Side-chain changes in a nanobody against a PhoU domain-containing protein

The target was a PhoU domain-containing protein from Bacillaceae: MQGEEKLIKALYLCGEDCSSTAIEAFAAANAGEIELAHKKLKEADDSYNCGRAIQLSIIKDTDGKGYREKVLAENYLLLAMNMNNMVREYVRSL

The starting nanobody, numbered sequentially along its chain, was: QVQLVESGGGLVQAGGSLRLSCAASGSTLSNRPIGWYRQAPGKQRELVAAIVTRRSTLYADSVKGRFTLSRDNAKNTVYLQMNSLKPEDTAVYYCNVNFGDGYWGQGTQVTVSS

Backbone model:
């Protein structure tokens, strides 16, 4: 279904935004901009939560052609959240 | 609970432009995917455009380059600017959150004459 393809792409976009924003938070912390770093960590959290909501919408039956793409997109989102958690712990250590 | 009201539809000649508005009340739209959908008679509702994240917007292939989605956080409103309209864009347009998991309103009719 064409709608499922758009949901999978949206899931990738959420993961990409989460990880990119987490990298910006890391850079901000290294520049001494601690408040900005916390703001970007929150924004990265929001992007992950957006992806989580989309992921729950895809729980419904997906044809076999889209299954591999769905799993890859879900893994991408998970890795982005793990990155954000690592950056969060780094910022807290400062 | 978020309440969404669509407006800005109407009759327009092919090649013309319209701007649709989706005003939210009861809750803020920030950090939620929100988008526009359309349903022509006898067809399934389809995604037209959606703000997915603060940085990412998706468009249906049929409207890419012609439609632009934007958000005004101060007004808690999302806009769909529709340019170069075609008769096949004729439909009832709806806004919704979380890729259609919200409640559907009455929508706003867009009619494009040849």
């Amino acid at each position: 279904m064409q709608g499922e393809e758009k949901l999978i792409k949206a899931l990738y976009l959420c993961g990409e935004d989460c990880s990119s924003t987490a990298i910006e938070a890391f850079a901000a912390a290294n520049a001494g901009e601690i408040e900005l770093a916390h703001k970007k960590l929150k924004e990265a959290d929001d992007s992950y939560n957006c992806g989580r909501a989309i992921q729950l919408s895809i729980i419904k039956d997906t044809d076999g052609k889209g299954y591999r793409e769905k799993v890859l997109a879900e893994n991408y989102l998970l890795l982005a959240m793990n990155m954000n958690n690592m950056v969060r712990e780094y910022v807290r250590s400062l | 609970q978020v309440q969404l009201v669509e407006s800005g539809g109407g009759l327009v000649q092919a090649g013309g432009s319209l701007r649709l508005s989706c005003a939210a009340s009861g809750s803020t739209l920030s950090n939620r995917p929100i988008g526009w959908y359309r349903q022509a008679p006898g067809k399934q509702r389809e995604l037209v455009a959606a703000i997915v994240t603060r940085r990412s917007t998706l468009y249906a292939d049929s409207v890419k380059g012609r439609f632009t989605l934007s958000r005004d956080n101060a007004k808690n409103t999302v806009y769909l600017q529709m340019n170069s309209l075609k008769p096949e864009d004729t439909a009832v347009y709806y806004c919704n959150v979380n890729f259609g998991d919200g409640y559907w309103g009455q929508g706003t009719q867009v009619t494009v004459s040849s």

All structures and outcomes here were computed, not measured.

With Asn98Asp in place, the binder was predicted to engage the target as well as the starting design, which served as the reference. This CDR3 asparagine only grazed the target's Ser57, and aspartate only grazed its Ala53. So marginal a contact probably left the new charge little to act on.

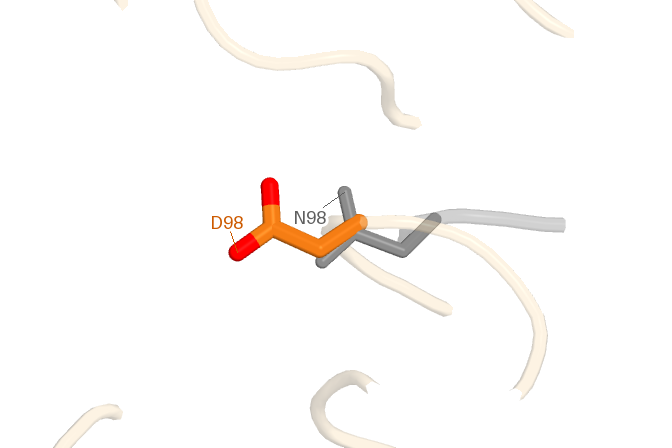
Asn98Asp, with no target residue near enough to draw; close-ups show the old side chain in gray, the new in orange and target residues in blue. Only one of the repeated predictions is pictured each time, with dashes for its possible hydrogen bonds; a bond that most other predictions lack is treated as absent in the text.

The Ser56Asp change was predicted to preserve affinity. In CDR2, serine lay against the target's Leu13, and aspartate did the same, suggesting room for another short, polar side chain.

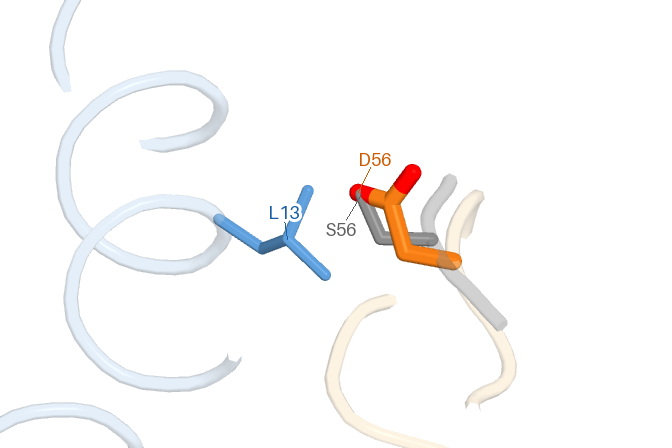
Ser56Asp beside target Leu13.

The complex bearing Ser56Leu was predicted to be looser than the reference complex. Leucine might seem a natural partner for the target's Leu13, but no reliable binding arrangement emerged. Since serine and aspartate both fitted, leucine was perhaps too bulky or too nonpolar for the spot.

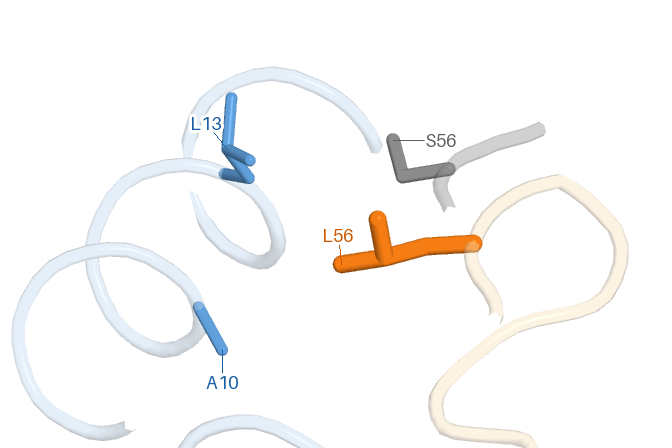
Ser56Leu with target Ala10 and Leu13.

The Leu58Pro candidate was a far worse binder than the reference in the predictions. The CDR2 leucine had rested on Lys9, Ala10 and Leu13 of a target helix, whereas the proline version could not be placed with confidence. Proline shortens that nonpolar reach and removes a backbone NH, and either could have mattered.

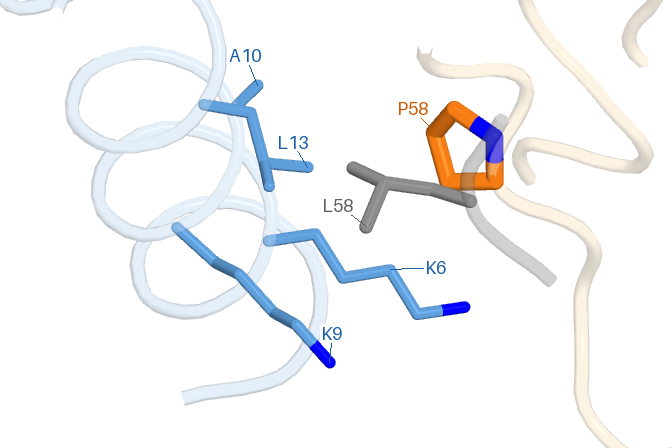
Leu58Pro with target Lys6, Lys9, Ala10 and Leu13.

For Phe99Arg, predicted binding deteriorated sharply. The CDR3 phenylalanine had covered the target's Leu7, Ala10 and Ile54, and arginine gave no dependable model of the complex. Burying a charge against this hydrophobic patch would probably be costly.

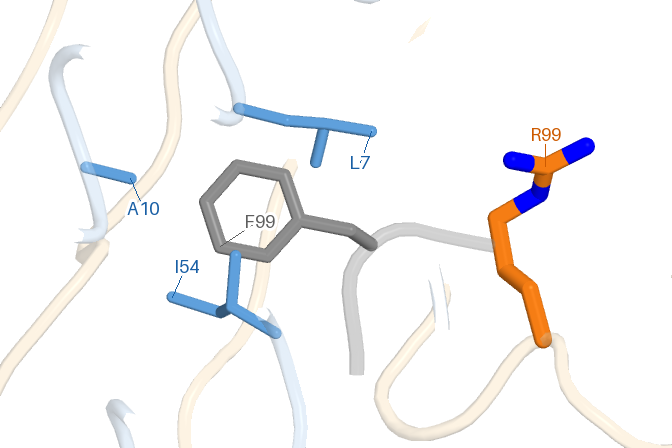
Phe99Arg, overlaid on the reference's pose, with target Leu7, Ala10 and Ile54.

With Arg54Ser in place, the modelled binder engaged the target better than the reference did. The CDR2 arginine had leaned on the target's Glu43 and formed a salt bridge with it. Serine hydrogen-bonded to that glutamate instead, while the binder's neighbouring Arg55 gained a salt bridge to it. The adjacent arginines may have been crowding each other, so that shrinking one let the other use the acidic surface more fully. This candidate became the reference.

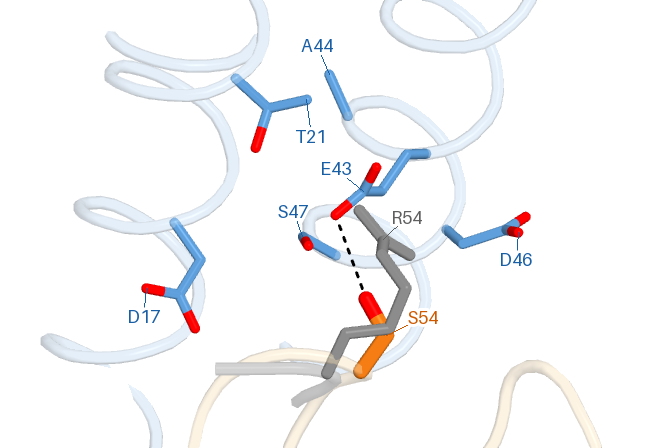
Arg54Ser with target Asp17, Thr21, Glu43, Ala44, Asp46 and Ser47.

Arg32Gln left the computed affinity about the same. Arginine and glutamine alike just brushed the target's Cys50, so the charge at this CDR1 position seemed to contribute little.

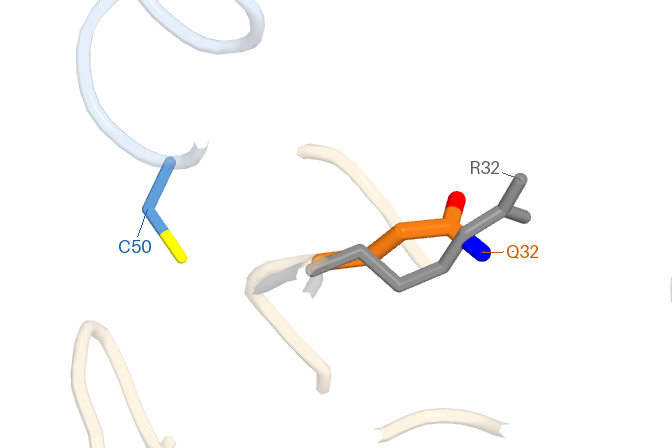
Arg32Gln near target Cys50.

The complex bearing Phe99Leu was predicted to be tighter than the reference complex. Leucine kept phenylalanine's contacts with the target's Leu7 and Ile54 but gave up the one with Ala10, so added contact could not explain the gain. Taken with the arginine result, this suggested a patch that needed a nonpolar partner and accommodated an aliphatic chain more comfortably than a rigid ring. The new reference carried Arg54Ser/Phe99Leu.

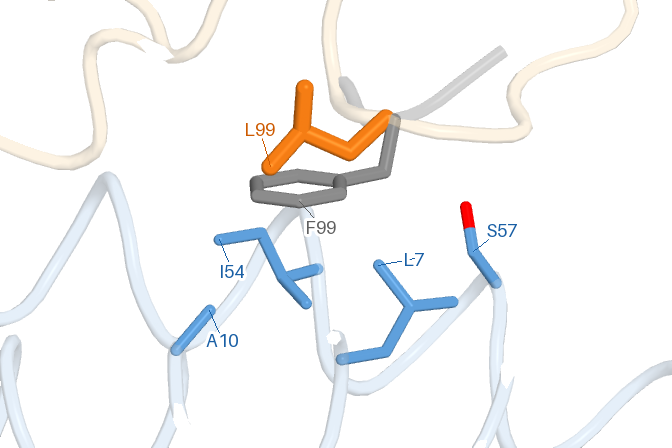
Phe99Leu with target Leu7, Ala10, Ile54 and Ser57.

On this background, Asn98Asp gave as good a predicted binder as the reference. Asparagine now sat against the target's Ala53 and hydrogen-bonded through its backbone to Ser57. Aspartate kept both interactions, as might be expected of a similar shape on the same backbone. The bond from the binder's Ser54 to the target's Glu43 disappeared without evident cost.

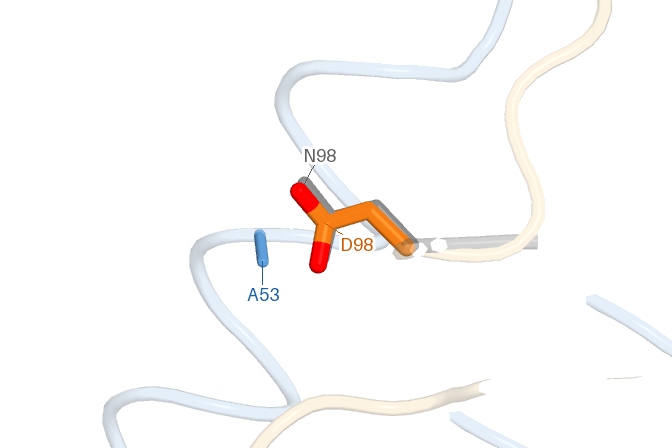
Asn98Asp beside target Ala53.

For Asn31Ser, predicted binding held steady. The CDR1 asparagine lay against the target's Asp46, and serine kept that contact while adding a hydrogen bond. Elsewhere, the binder's Leu58 lost touch with the target's Lys6, and its Lys64 moved away from the like-charged Lys9. An extra hydrogen bond often gains little, because both partners must first give up bonds to water.

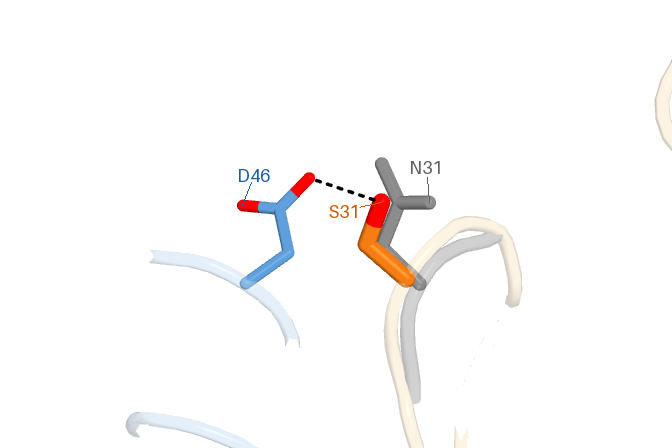
Asn31Ser beside target Asp46.

With Leu99Met in place, the target was engaged as well as by the reference in the model. Methionine retained leucine's contacts with the target's Leu7 and Ile54 and also reached Lys6. That lysine, however, lost its contact with the binder's Leu58 and its salt bridge to the framework residue Asp61. The tie fitted the idea that this patch suited nonaromatic, hydrophobic chains.

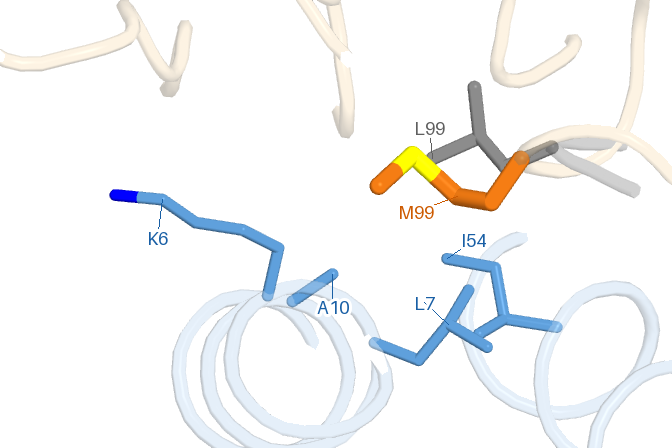
Leu99Met with target Lys6, Leu7, Ala10 and Ile54.

Gly102Glu was predicted to leave affinity essentially unchanged. The CDR3 glycine had no consistent contact, and glutamate only skimmed the target's Lys60, apparently too loosely to benefit from the opposite charge. The target's Lys6 again parted from the binder's Leu58 and Asp61, and the target's Lys9 from the binder's Lys64, suggesting a loosely held edge.

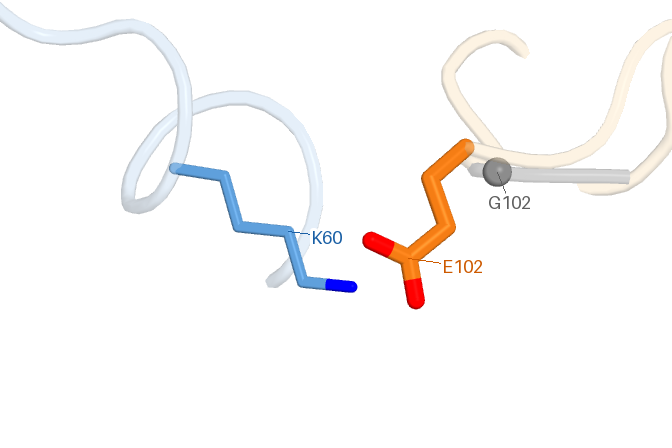
Gly102Glu near target Lys60.

The complex bearing Leu58Trp was predicted to be much looser than the reference complex. Leucine had by now been nestled among the target's Lys6, Lys9, Ala10 and Leu13, but tryptophan yielded no trustworthy placement. Its broad ring was probably too large for the space, so hydrophobicity alone seemed insufficient.

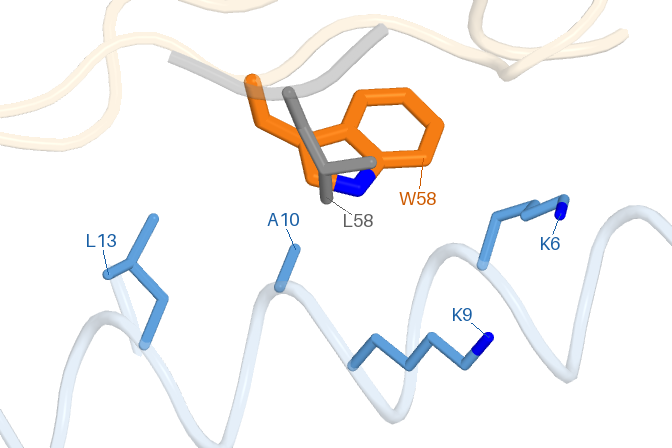
Leu58Trp with target Lys6, Lys9, Ala10 and Leu13.

The Arg32His candidate matched the reference as a predicted binder. Histidine, like arginine and glutamine, made only glancing contact with the target's Cys50. The binder's Lys64 again drew away from the target's Lys9, and easing that possible repulsion brought no clear benefit.

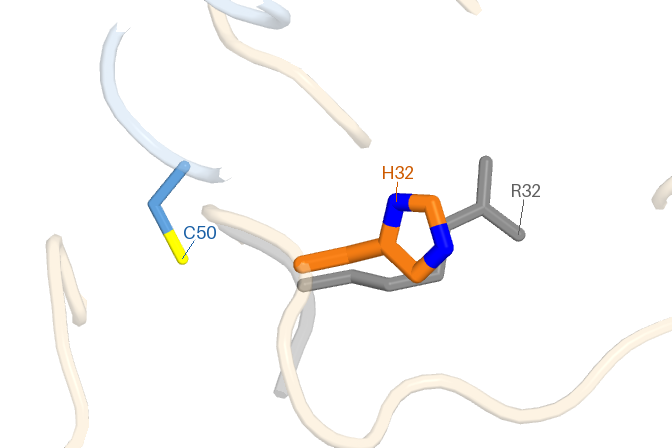
Arg32His near target Cys50.

For Arg55His, predicted binding fell steeply. Arginine had lain along the target's Asp17 and Thr21, hydrogen-bonded to Thr21 and formed salt bridges with Glu24 and Glu43, despite the positive Lys40 nearby. Histidine only grazed Asp17, Thr21 and Glu43. The binder's Ser54 also lost its bond to Glu43, and its Lys64 left the target's Lys9. Shorter and mostly uncharged at neutral pH, histidine presumably could not span the glutamates as arginine had.

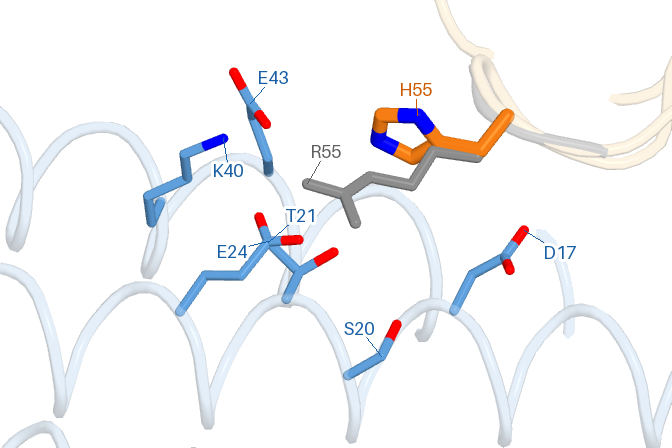
Arg55His with target Asp17, Ser20, Thr21, Glu24, Lys40 and Glu43.

With Leu58Ala in place, the modelled binder engaged the target far worse than the reference did. No credible arrangement was found, and a methyl group probably could not fill leucine's place against the target's Lys6, Lys9, Ala10 and Leu13. Together with proline and tryptophan, this pointed to a close requirement for size and shape.

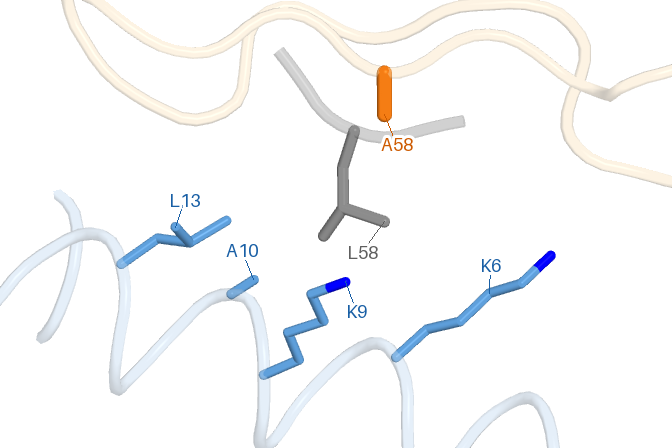
Leu58Ala with target Lys6, Lys9, Ala10 and Leu13.

The best design overall carried Arg54Ser/Phe99Leu. It had a confidently modelled interface and was predicted to bind far better than the starting nanobody. Its sequence was: QVQLVESGGGLVQAGGSLRLSCAASGSTLSNRPIGWYRQAPGKQRELVAAIVTSRSTLYADSVKGRFTLSRDNAKNTVYLQMNSLKPEDTAVYYCNVNLGDGYWGQGTQVTVSS

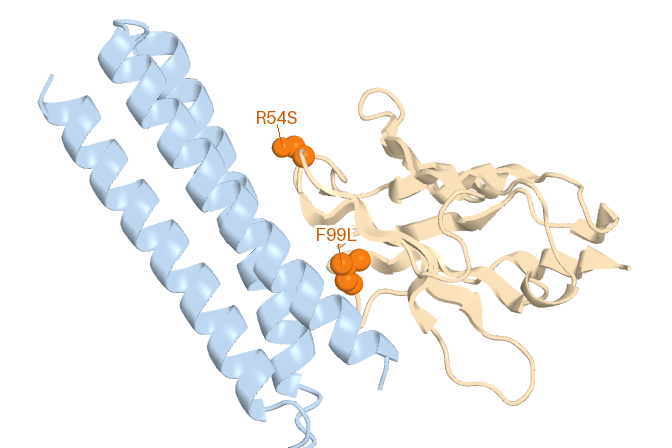
The final complex, with the target in pale blue, the binder in pale orange and the side chains changed by Arg54Ser/Phe99Leu as orange spheres.

On this helical surface, the predictions favored well-fitted hydrophobic contacts alongside a well-placed positive charge. The binder needed leucine at position 58 against the target's Lys6, Lys9, Ala10 and Leu13, leucine or methionine at 99 against Leu7 and Ile54, and arginine at 55 reaching Glu24 and Glu43. Beside that arginine, serine was preferred to arginine at 54, and a short polar residue suited 56. The binder's Pro33, Val52 and Thr53 also lay in the interface but were never varied, while positions 31, 32, 98 and 102 accepted the changes tried without predicted gain. The predictions argued against proline, alanine or tryptophan at 58, arginine at 99, leucine at 56 and histidine at 55.